# Side-chain swaps in a minibinder for dihydroneopterin aldolase

The target is dihydroneopterin aldolase, a folate biosynthesis enzyme, here from Gammaproteobacteria. Its site combines an exposed strand, a neighbouring helix and nearby loops.

Target sequence: MSDSVLIEGLAVETVVGVYDWEREVDQRLMVDLEMAWDNRVPGASDDVRDALDYAAVSARVVACLQALKPRLLEHGAEALATDLQDAFGIAWLRLTLKKPGAVPEAQWVGVRIERGAR

Starting binder, 65 residues: GVRLDGLPAEEVLRIDDGEIRTRYIVFDKNGNEVYTITFRADASQRARREMLEHAKRVARRYASQ

Predicted complex (target, then binder):
């Protein structure tokens, strides 16, 4: 099965980074998610209760990163992947966590991870 | 918006939950926000100085557009 639910460009404002001044500010991160999900059931039923609730997933992403206040993007990505898989029963996901402006000469830098099995 | 030293960046004061927070926003040539930092107005002088200089470095990427 290769069906997925996608969330692209989700903005999250949270504390992130290792510098002392970074711990005193909120910075905007961008999250891209691809999550394995069998869309045939909601595709047939047209019932929102059969679908992966991407609004709920999005809210959980925001809450997770805001509570975590990660020093490292790698830690943010790992903790978020674990939290989402546990909370929504997602067998496999690909997660990209982007930090705009972290390197002024670059548009963004980021980490990408895949977890689980499809 | 209002320039910081002629750069495509703006300082904005916001009231969030009764507290004043300073926000620096960097814009691209189309007016899209491409970088944002938000801190409380009472953030340390060191944090304000370092954040401002960082926002200016980011903004220079977009100044030549």
């Amino acid at each position: 099965m290769s069906d997925s639910v996608l969330i692209e460009g989700l903005a999250v404002e949270t504390v992130v980074g290792v510098y002392d001044w970074e711990r005193e500010v909120d910075q905007r991160l961008m999250v891209d998610l691809e999550m394995a999900w069998d869309n045939r059931v909601p595709g047939a039923s047209d019932d929102v209760r059969d679908a992966l609730d991407y609004a709920a997933v999005s809210a959980r992403v925001v809450a997770c990163l805001q509570a975590l206040k990660p020093r490292l993007l790698e830690h943010g990505a790992e903790a978020l992947a674990t939290d989402l898989q546990d909370a929504f029963g997602i067998a496999w996901l690909r997660l990209t966590l982007k930090k705009p402006g972290a390197v002024p000469e670059a548009q963004w830098v980021g980490v990408r991870i895949e977890r689980g099995a499809r | 918006g209002v320039r910081l030293d002629g750069l495509p960046a703006e300082e904005v004061l916001r009231i969030d939950d009764g507290e004043i927070r300073t926000r620096y926003i960097v814009f691209d040539k189309n007016g899209n926000e491409v970088y944002t930092i938000t801190f409380r107005a009472d953030a340390s002088q060191r944090a304000r100085r370092e954040m401002l200089e960082h926002a200016k470095r980011v903004a220079r990427r977009y100044a030549s557009q």

On the target, the strand includes Val25 to Arg28, the helix carries Trp21 and Glu24, and loop residues include Pro100, Gly101, Pro104 and Glu105. Every structure and effect reported here comes from a computer prediction rather than a measurement. Each trial alters the template, meaning the best design so far, and its swaps carry forward only if the variant ranks higher.

## 1. Thr38→His/Arg61→Leu

Does Thr38→His/Arg61→Leu favour or disfavour binding?

It disfavours predicted binding. In the template, binder Thr38 pairs its backbone with target Asp26, and the helical Arg61 hydrogen-bonds to the backbone of target Glu105. Leucine's side chain cannot make that bond, but the variant has no reliable placement, so neither swap can be singled out.

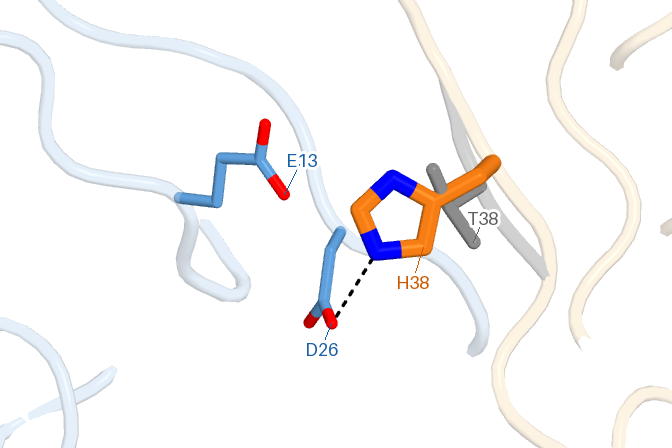
Thr38→His is shown with target Glu13 and Asp26, with the old side chain gray, the new one orange and target residues blue. Only one of the repeated predictions is pictured each time, with dashes for its possible hydrogen bonds; the text counts only contacts that most of the models share.

## 2. Glu33→Gln/His54→Ser

Would Glu33→Gln/His54→Ser mature affinity?

No, predicted affinity stays flat. Binder loop position 33 trades its salt bridge with target Arg28 for a hydrogen bond. In the helix, the short Ser54 only grazes target Gly101, where histidine bonded to that backbone and lay against Trp21 and Pro104. The contacts do not explain why these losses are tolerated.

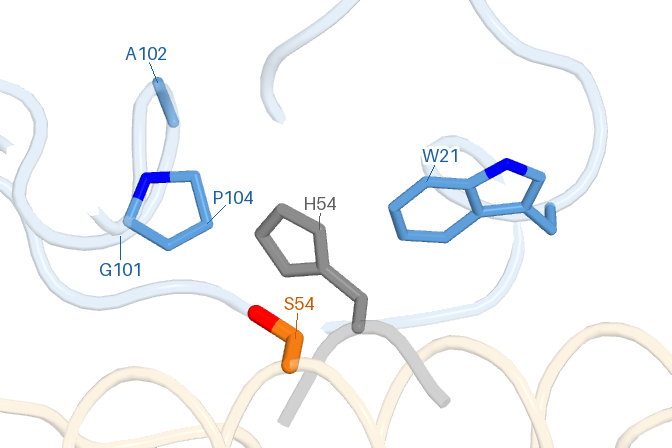
His54→Ser is shown with target Trp21, Gly101 and Pro104.

## 3. Arg23→Asp

Does Arg23→Asp leave binding better or worse than the template's?

Far better, by prediction, and the variant becomes the template. On the binder's second strand, Arg23 forms a salt bridge with target Glu13 but sits near the like-charged target Arg28. Aspartate makes no lasting contact, while binder Arg14 takes over the bridge and binder Arg40 meets target Asp26. Less repulsion and these rearranged contacts may together explain the gain in this setting.

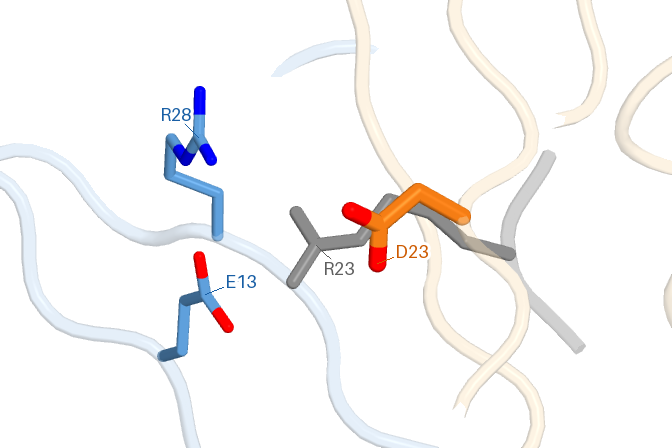
Arg23→Asp is shown with target Glu13 and Arg28.

## 4. Met51→Ala/Arg61→Trp

Is Met51→Ala/Arg61→Trp harmful or helpful to the complex?

It is predicted to be very helpful, and both helix swaps join the template. Binder Ala51 still touches target Trp21 but no longer reaches Val25, which binder Phe39 now meets. Trp61 gives up arginine's hydrogen bond and lies against target Pro104 and Glu105, while binder Tyr35 gains a bond to target Gln27. Reduced crowding or an aromatic ring against proline could each contribute.

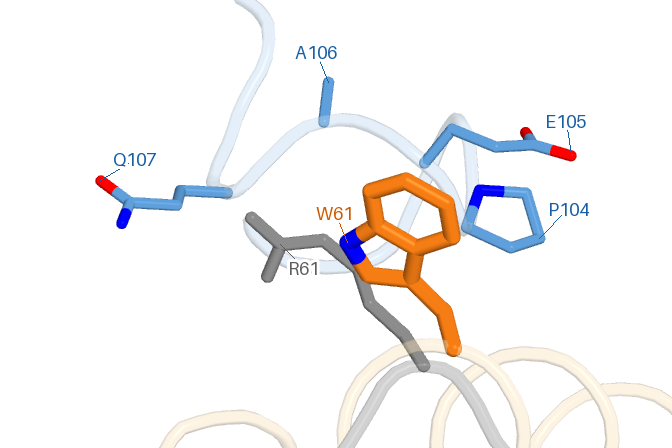
Arg61→Trp is shown with target Pro104, Glu105, Ala106 and Gln107.

## 5. Tyr35→Phe

Does Tyr35→Phe compromise binding?

No, predicted binding matches the template's. Without its hydroxyl, this residue on the binder's third strand loses the hydrogen bond to target Gln27 but still rests on Pro100 and Gly101. That bond appears dispensable.

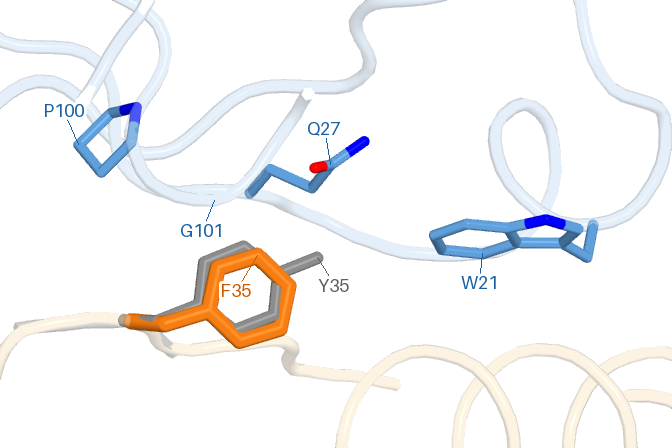
Tyr35→Phe is shown with target Gln27, Pro100 and Gly101.

## 6. His54→Gln/Val58→Ser

Would you expect His54→Gln/Val58→Ser to loosen the binder's hold?

Yes, the modelled hold loosens. Binder Gln54 hydrogen-bonds to target Gln27 instead of Gly101, and the small, polar Ser58 barely reaches that glycine. Binder positions 54, 58 and 61 all lose contact with target Pro104, so poorer nonpolar cover of this loop is a plausible cause.

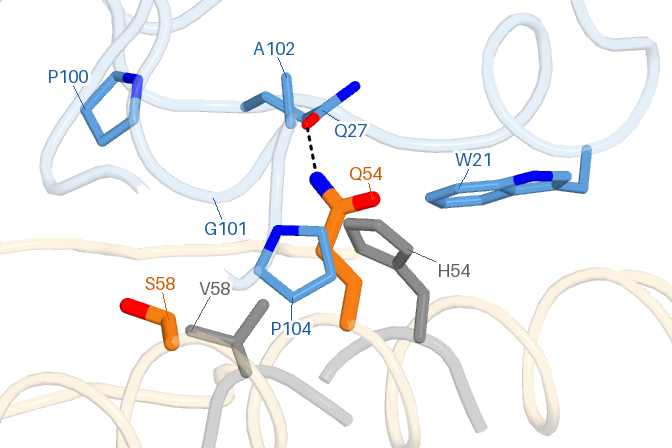
His54→Gln/Val58→Ser is shown with target Trp21, Gln27, Gly101 and Pro104.

## 7. Ala47→Leu/Ala51→Leu

Is binding favoured or disfavoured by Ala47→Leu/Ala51→Leu?

It is strongly disfavoured in the prediction. Both alanines on the binder's helix sit against target Trp21. Leucines may be too bulky there, although the variant gives no trustworthy arrangement to inspect.

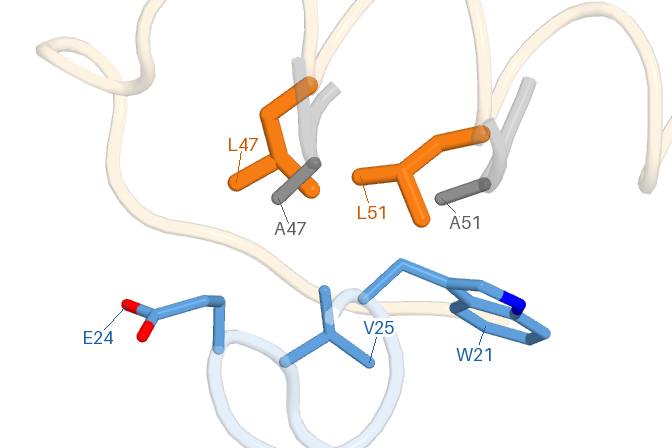
Ala47→Leu/Ala51→Leu is shown with target Trp21, Glu24 and Val25.

## 8. Glu50→Leu/Val58→Phe

Would Glu50→Leu/Val58→Phe count as affinity-maturing?

No, it sharply erodes predicted affinity. Binder Leu50 touches target Trp21 as glutamate did, and Phe58 adds target Gln107 to valine's contacts with Gly101 and Pro104. Binder Arg57 and Trp61 even gain polar links to target Glu105, so the contacts do not account for the drop.

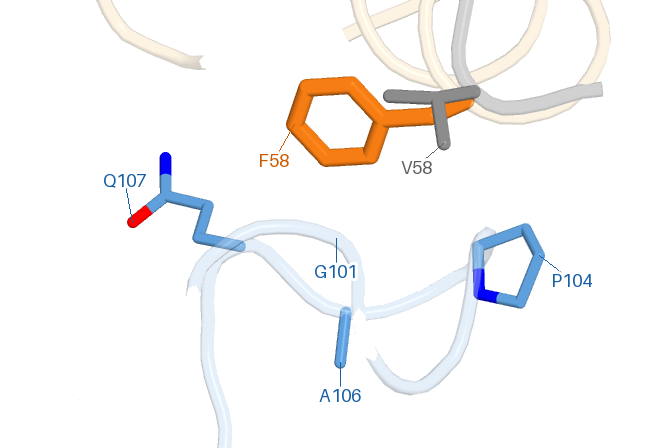
Val58→Phe is shown with target Gly101, Pro104 and Gln107.

## 9. Glu50→Leu

Is binding better or worse with Glu50→Leu alone?

Neither; computed binding looks about equal. Either side chain lies against target Trp21, so the charge seems unnecessary. This points to Val58→Phe as the damaging swap in the previous trial, perhaps because its ring is too large to sit well on the target loop.

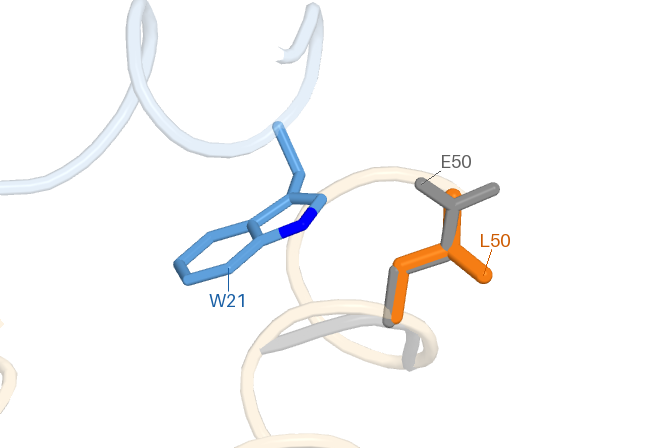
Glu50→Leu is shown with target Trp21.

## 10. Arg14→Lys/Ala51→Lys

Does Arg14→Lys/Ala51→Lys help or harm the complex?

It is predicted to do great harm, and the binder's position becomes uncertain. On the first strand, lysine keeps the charge with which Arg14 pairs with target Glu13. At binder position 51 it puts a long, charged chain where a methyl group met target Trp21, making that the likelier, though unproven, cause.

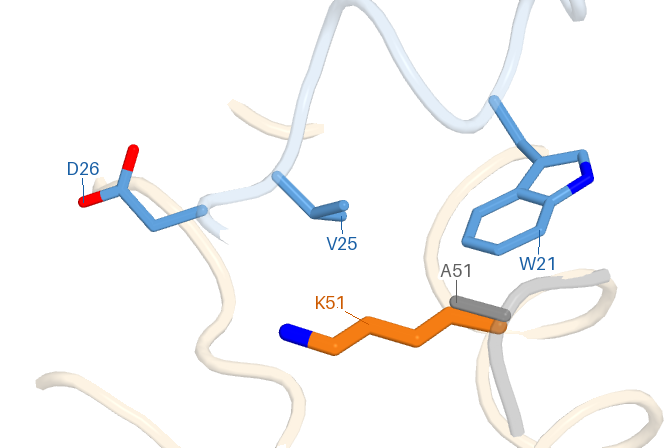
Ala51→Lys is shown with target Trp21, Val25 and Asp26.

## 11. Ala51→Val

Does Ala51→Val compromise binding relative to the template?

Yes, it severely compromises predicted binding. Valine still meets target Trp21, while target Gln27 loses its hydrogen bond with binder Tyr35 and touches binder Ile37. Since that bond seemed dispensable in trial 5, valine's branched bulk or weaker preference for helices is a more likely explanation.

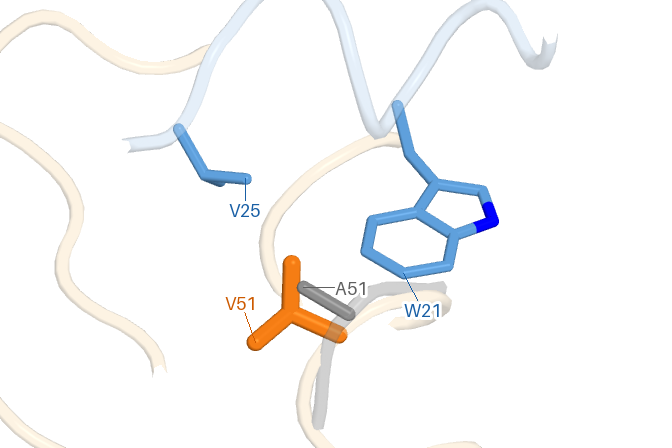
Ala51→Val is shown with target Trp21 and Val25.

## 12. Ile37→Tyr/Ala51→Leu

Would Ile37→Tyr/Ala51→Leu loosen the hold on the target?

Yes, the expected hold is far looser, and no dependable bound structure emerges. In the template, Ile37 on the third strand covers target Trp21 and Val25, and binder Ala51 meets the same tryptophan. Enlarging both probably overfills this space.

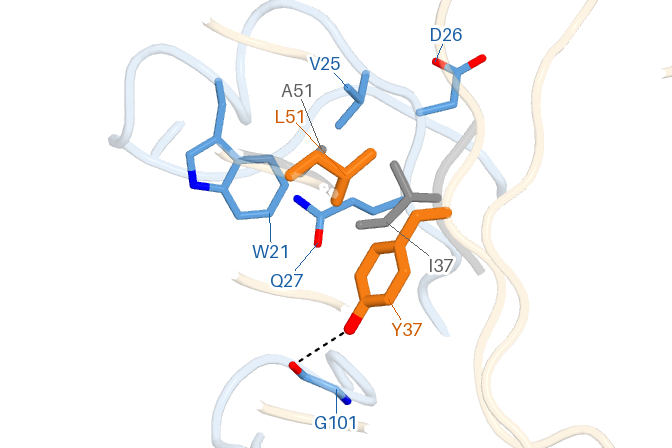
Ile37→Tyr/Ala51→Leu is shown with target Trp21, Val25 and Gln27.

## 13. Ala43→Phe

Does Ala43→Phe favour or disfavour binding?

It disfavours computed binding. Alanine in this binder loop only brushes target Glu24, whereas phenylalanine lies against Glu24 and Val25. Binder Arg40 also gains a salt bridge with target Asp26. These added contacts leave the decline unexplained.

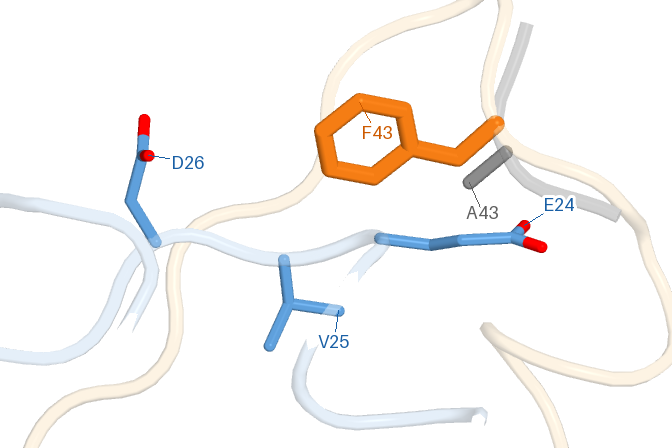
Ala43→Phe is shown with target Glu24, Val25 and Asp26.

## 14. Arg40→Met/Glu50→Gly

Is Arg40→Met/Glu50→Gly an affinity-maturing change?

No, modelled affinity stays level. Binder loop position 40 loses its glancing contact with target Glu24 and Asp26, and Gly50 scarcely reaches target Trp21. Neither original side chain seems essential in this template.

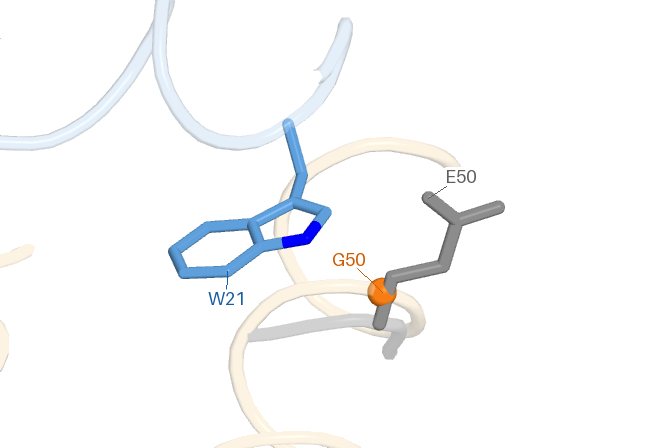
Glu50→Gly is shown with target Trp21.

## 15. Ala51→Val/Trp61→Arg

Does Ala51→Val/Trp61→Arg leave binding better or worse?

Far worse, by prediction. Binder Val51 stays against target Trp21. Arg61 gives up target Pro104, bonds to the Glu105 backbone and reaches Ala106 and Gln107. Valine alone already causes a large drop, so this trial says little about position 61.

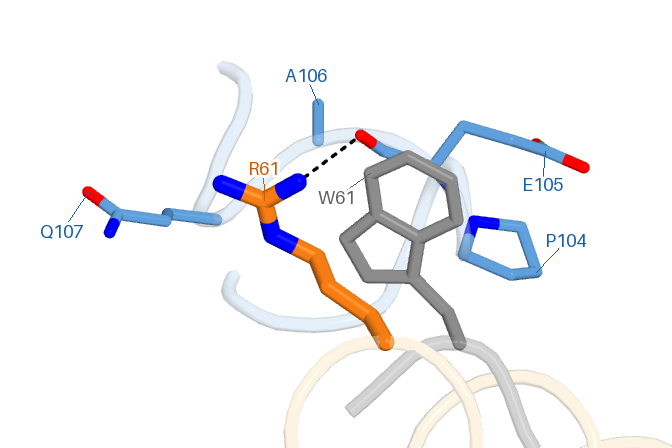
Trp61→Arg is shown with target Pro104, Glu105, Ala106 and Gln107.

## 16. Val34→Ala/Ser44→Glu

Is Val34→Ala/Ser44→Glu harmful or helpful?

Neither; it is predicted to be roughly neutral. Binder strand position 34 only skims target Pro100 with either side chain. In the binder's loop, Glu44 loses serine's hydrogen bonds to target Glu24, which suggests that they contribute little here.

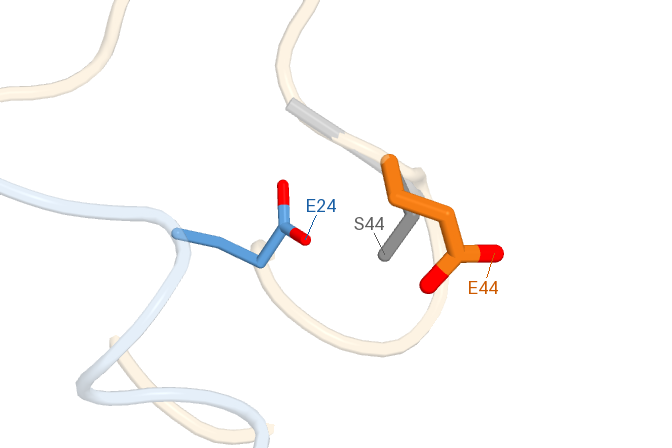
Ser44→Glu is shown with target Glu24.

## 17. Asp23→Arg/Ile37→Val

Does Asp23→Arg/Ile37→Val compromise binding?

No, predicted binding improves, and both swaps enter the template. Binder Arg23 regains its salt bridge with target Glu13 and its proximity to Arg28. The smaller Val37 leaves target Trp21, keeps Val25 and picks up Gln27, perhaps letting the strands fit more closely. The swaps are not tested separately here, but aspartate at 23 is evidently not required.

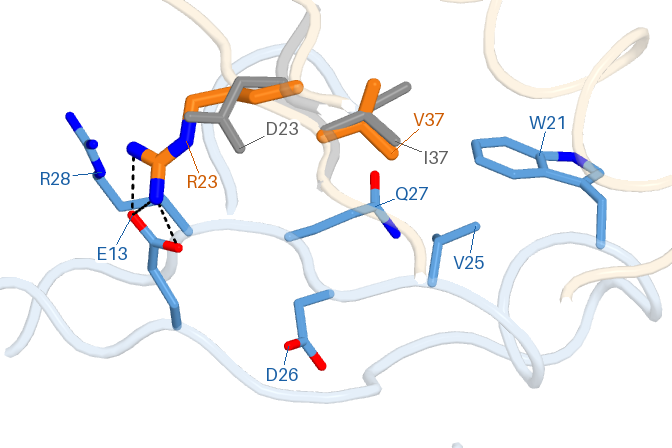
Asp23→Arg/Ile37→Val is shown with target Glu13, Trp21, Val25, Gln27 and Arg28.

## 18. Thr36→Val/Phe39→Pro

Would you expect Thr36→Val/Phe39→Pro to loosen the hold?

No, the predicted hold tightens, and both third-strand swaps are kept. Binder Val36 retains threonine's contact with target Arg28 and adds a backbone hydrogen bond to it. Pro39 rests on target Val25 as phenylalanine did, and binder Arg40 now pairs its backbone with target Glu24. Longer strand pairing may explain the gain, though neither swap can be credited alone.

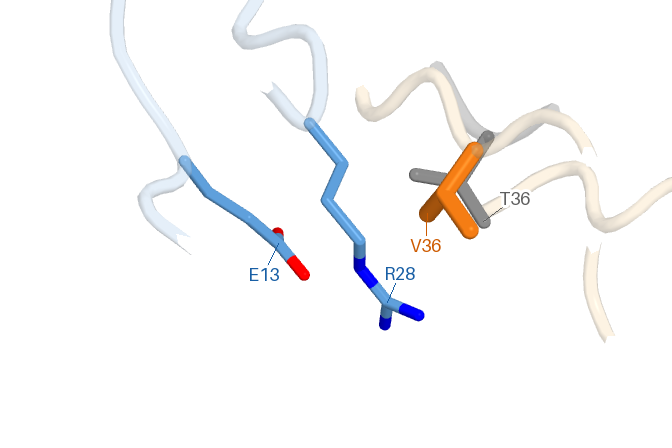
Thr36→Val is shown with target Glu13 and Arg28.

## What does this target want from a binder?

The best design comes from trial 18 and is predicted to bind far better than the start. Its net changes are Thr36→Val/Ile37→Val/Phe39→Pro/Met51→Ala/Arg61→Trp.

Final binder: GVRLDGLPAEEVLRIDDGEIRTRYIVFDKNGNEVYVVTPRADASQRARREALEHAKRVARWYASQ

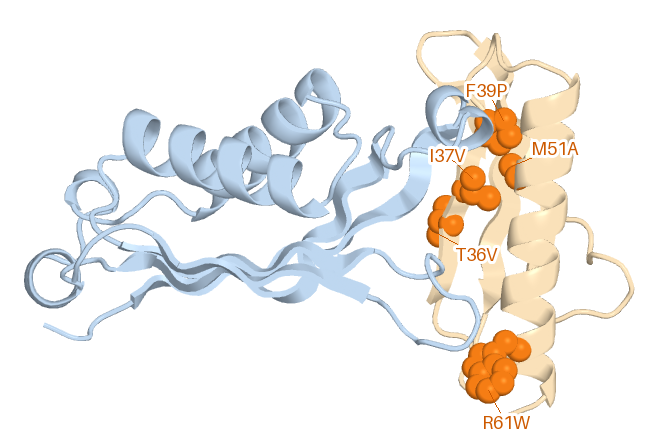
The final complex is shown with the target pale blue, the binder pale orange and side chains that differ from the start as orange spheres.

The predictions favour a binder that pairs its backbone at positions 36, 38 and 40 with target Arg28, Asp26 and Glu24. The best version has compact nonpolar side chains at 36, 37 and 39, and an aromatic ring at 35 against target Pro100 and Gly101. Around this strand, binder arginines form salt bridges with target Glu13 and Asp26, and binder Glu33 forms one with target Arg28.

On the binder's helix, they favour alanines at 47 and 51 against target Trp21, with valine at 58 and tryptophan at 61 covering target Pro104. Of these, only Ala51 is supported by a single swap. Binder positions 34, 44 and 50 appear tolerant.

The predictions argue most firmly against enlarging binder Ala51. They also disfavour phenylalanine at 43 and, on evidence from paired swaps, serine or phenylalanine at 58. Added contacts alone do not ensure stronger predicted binding at this site.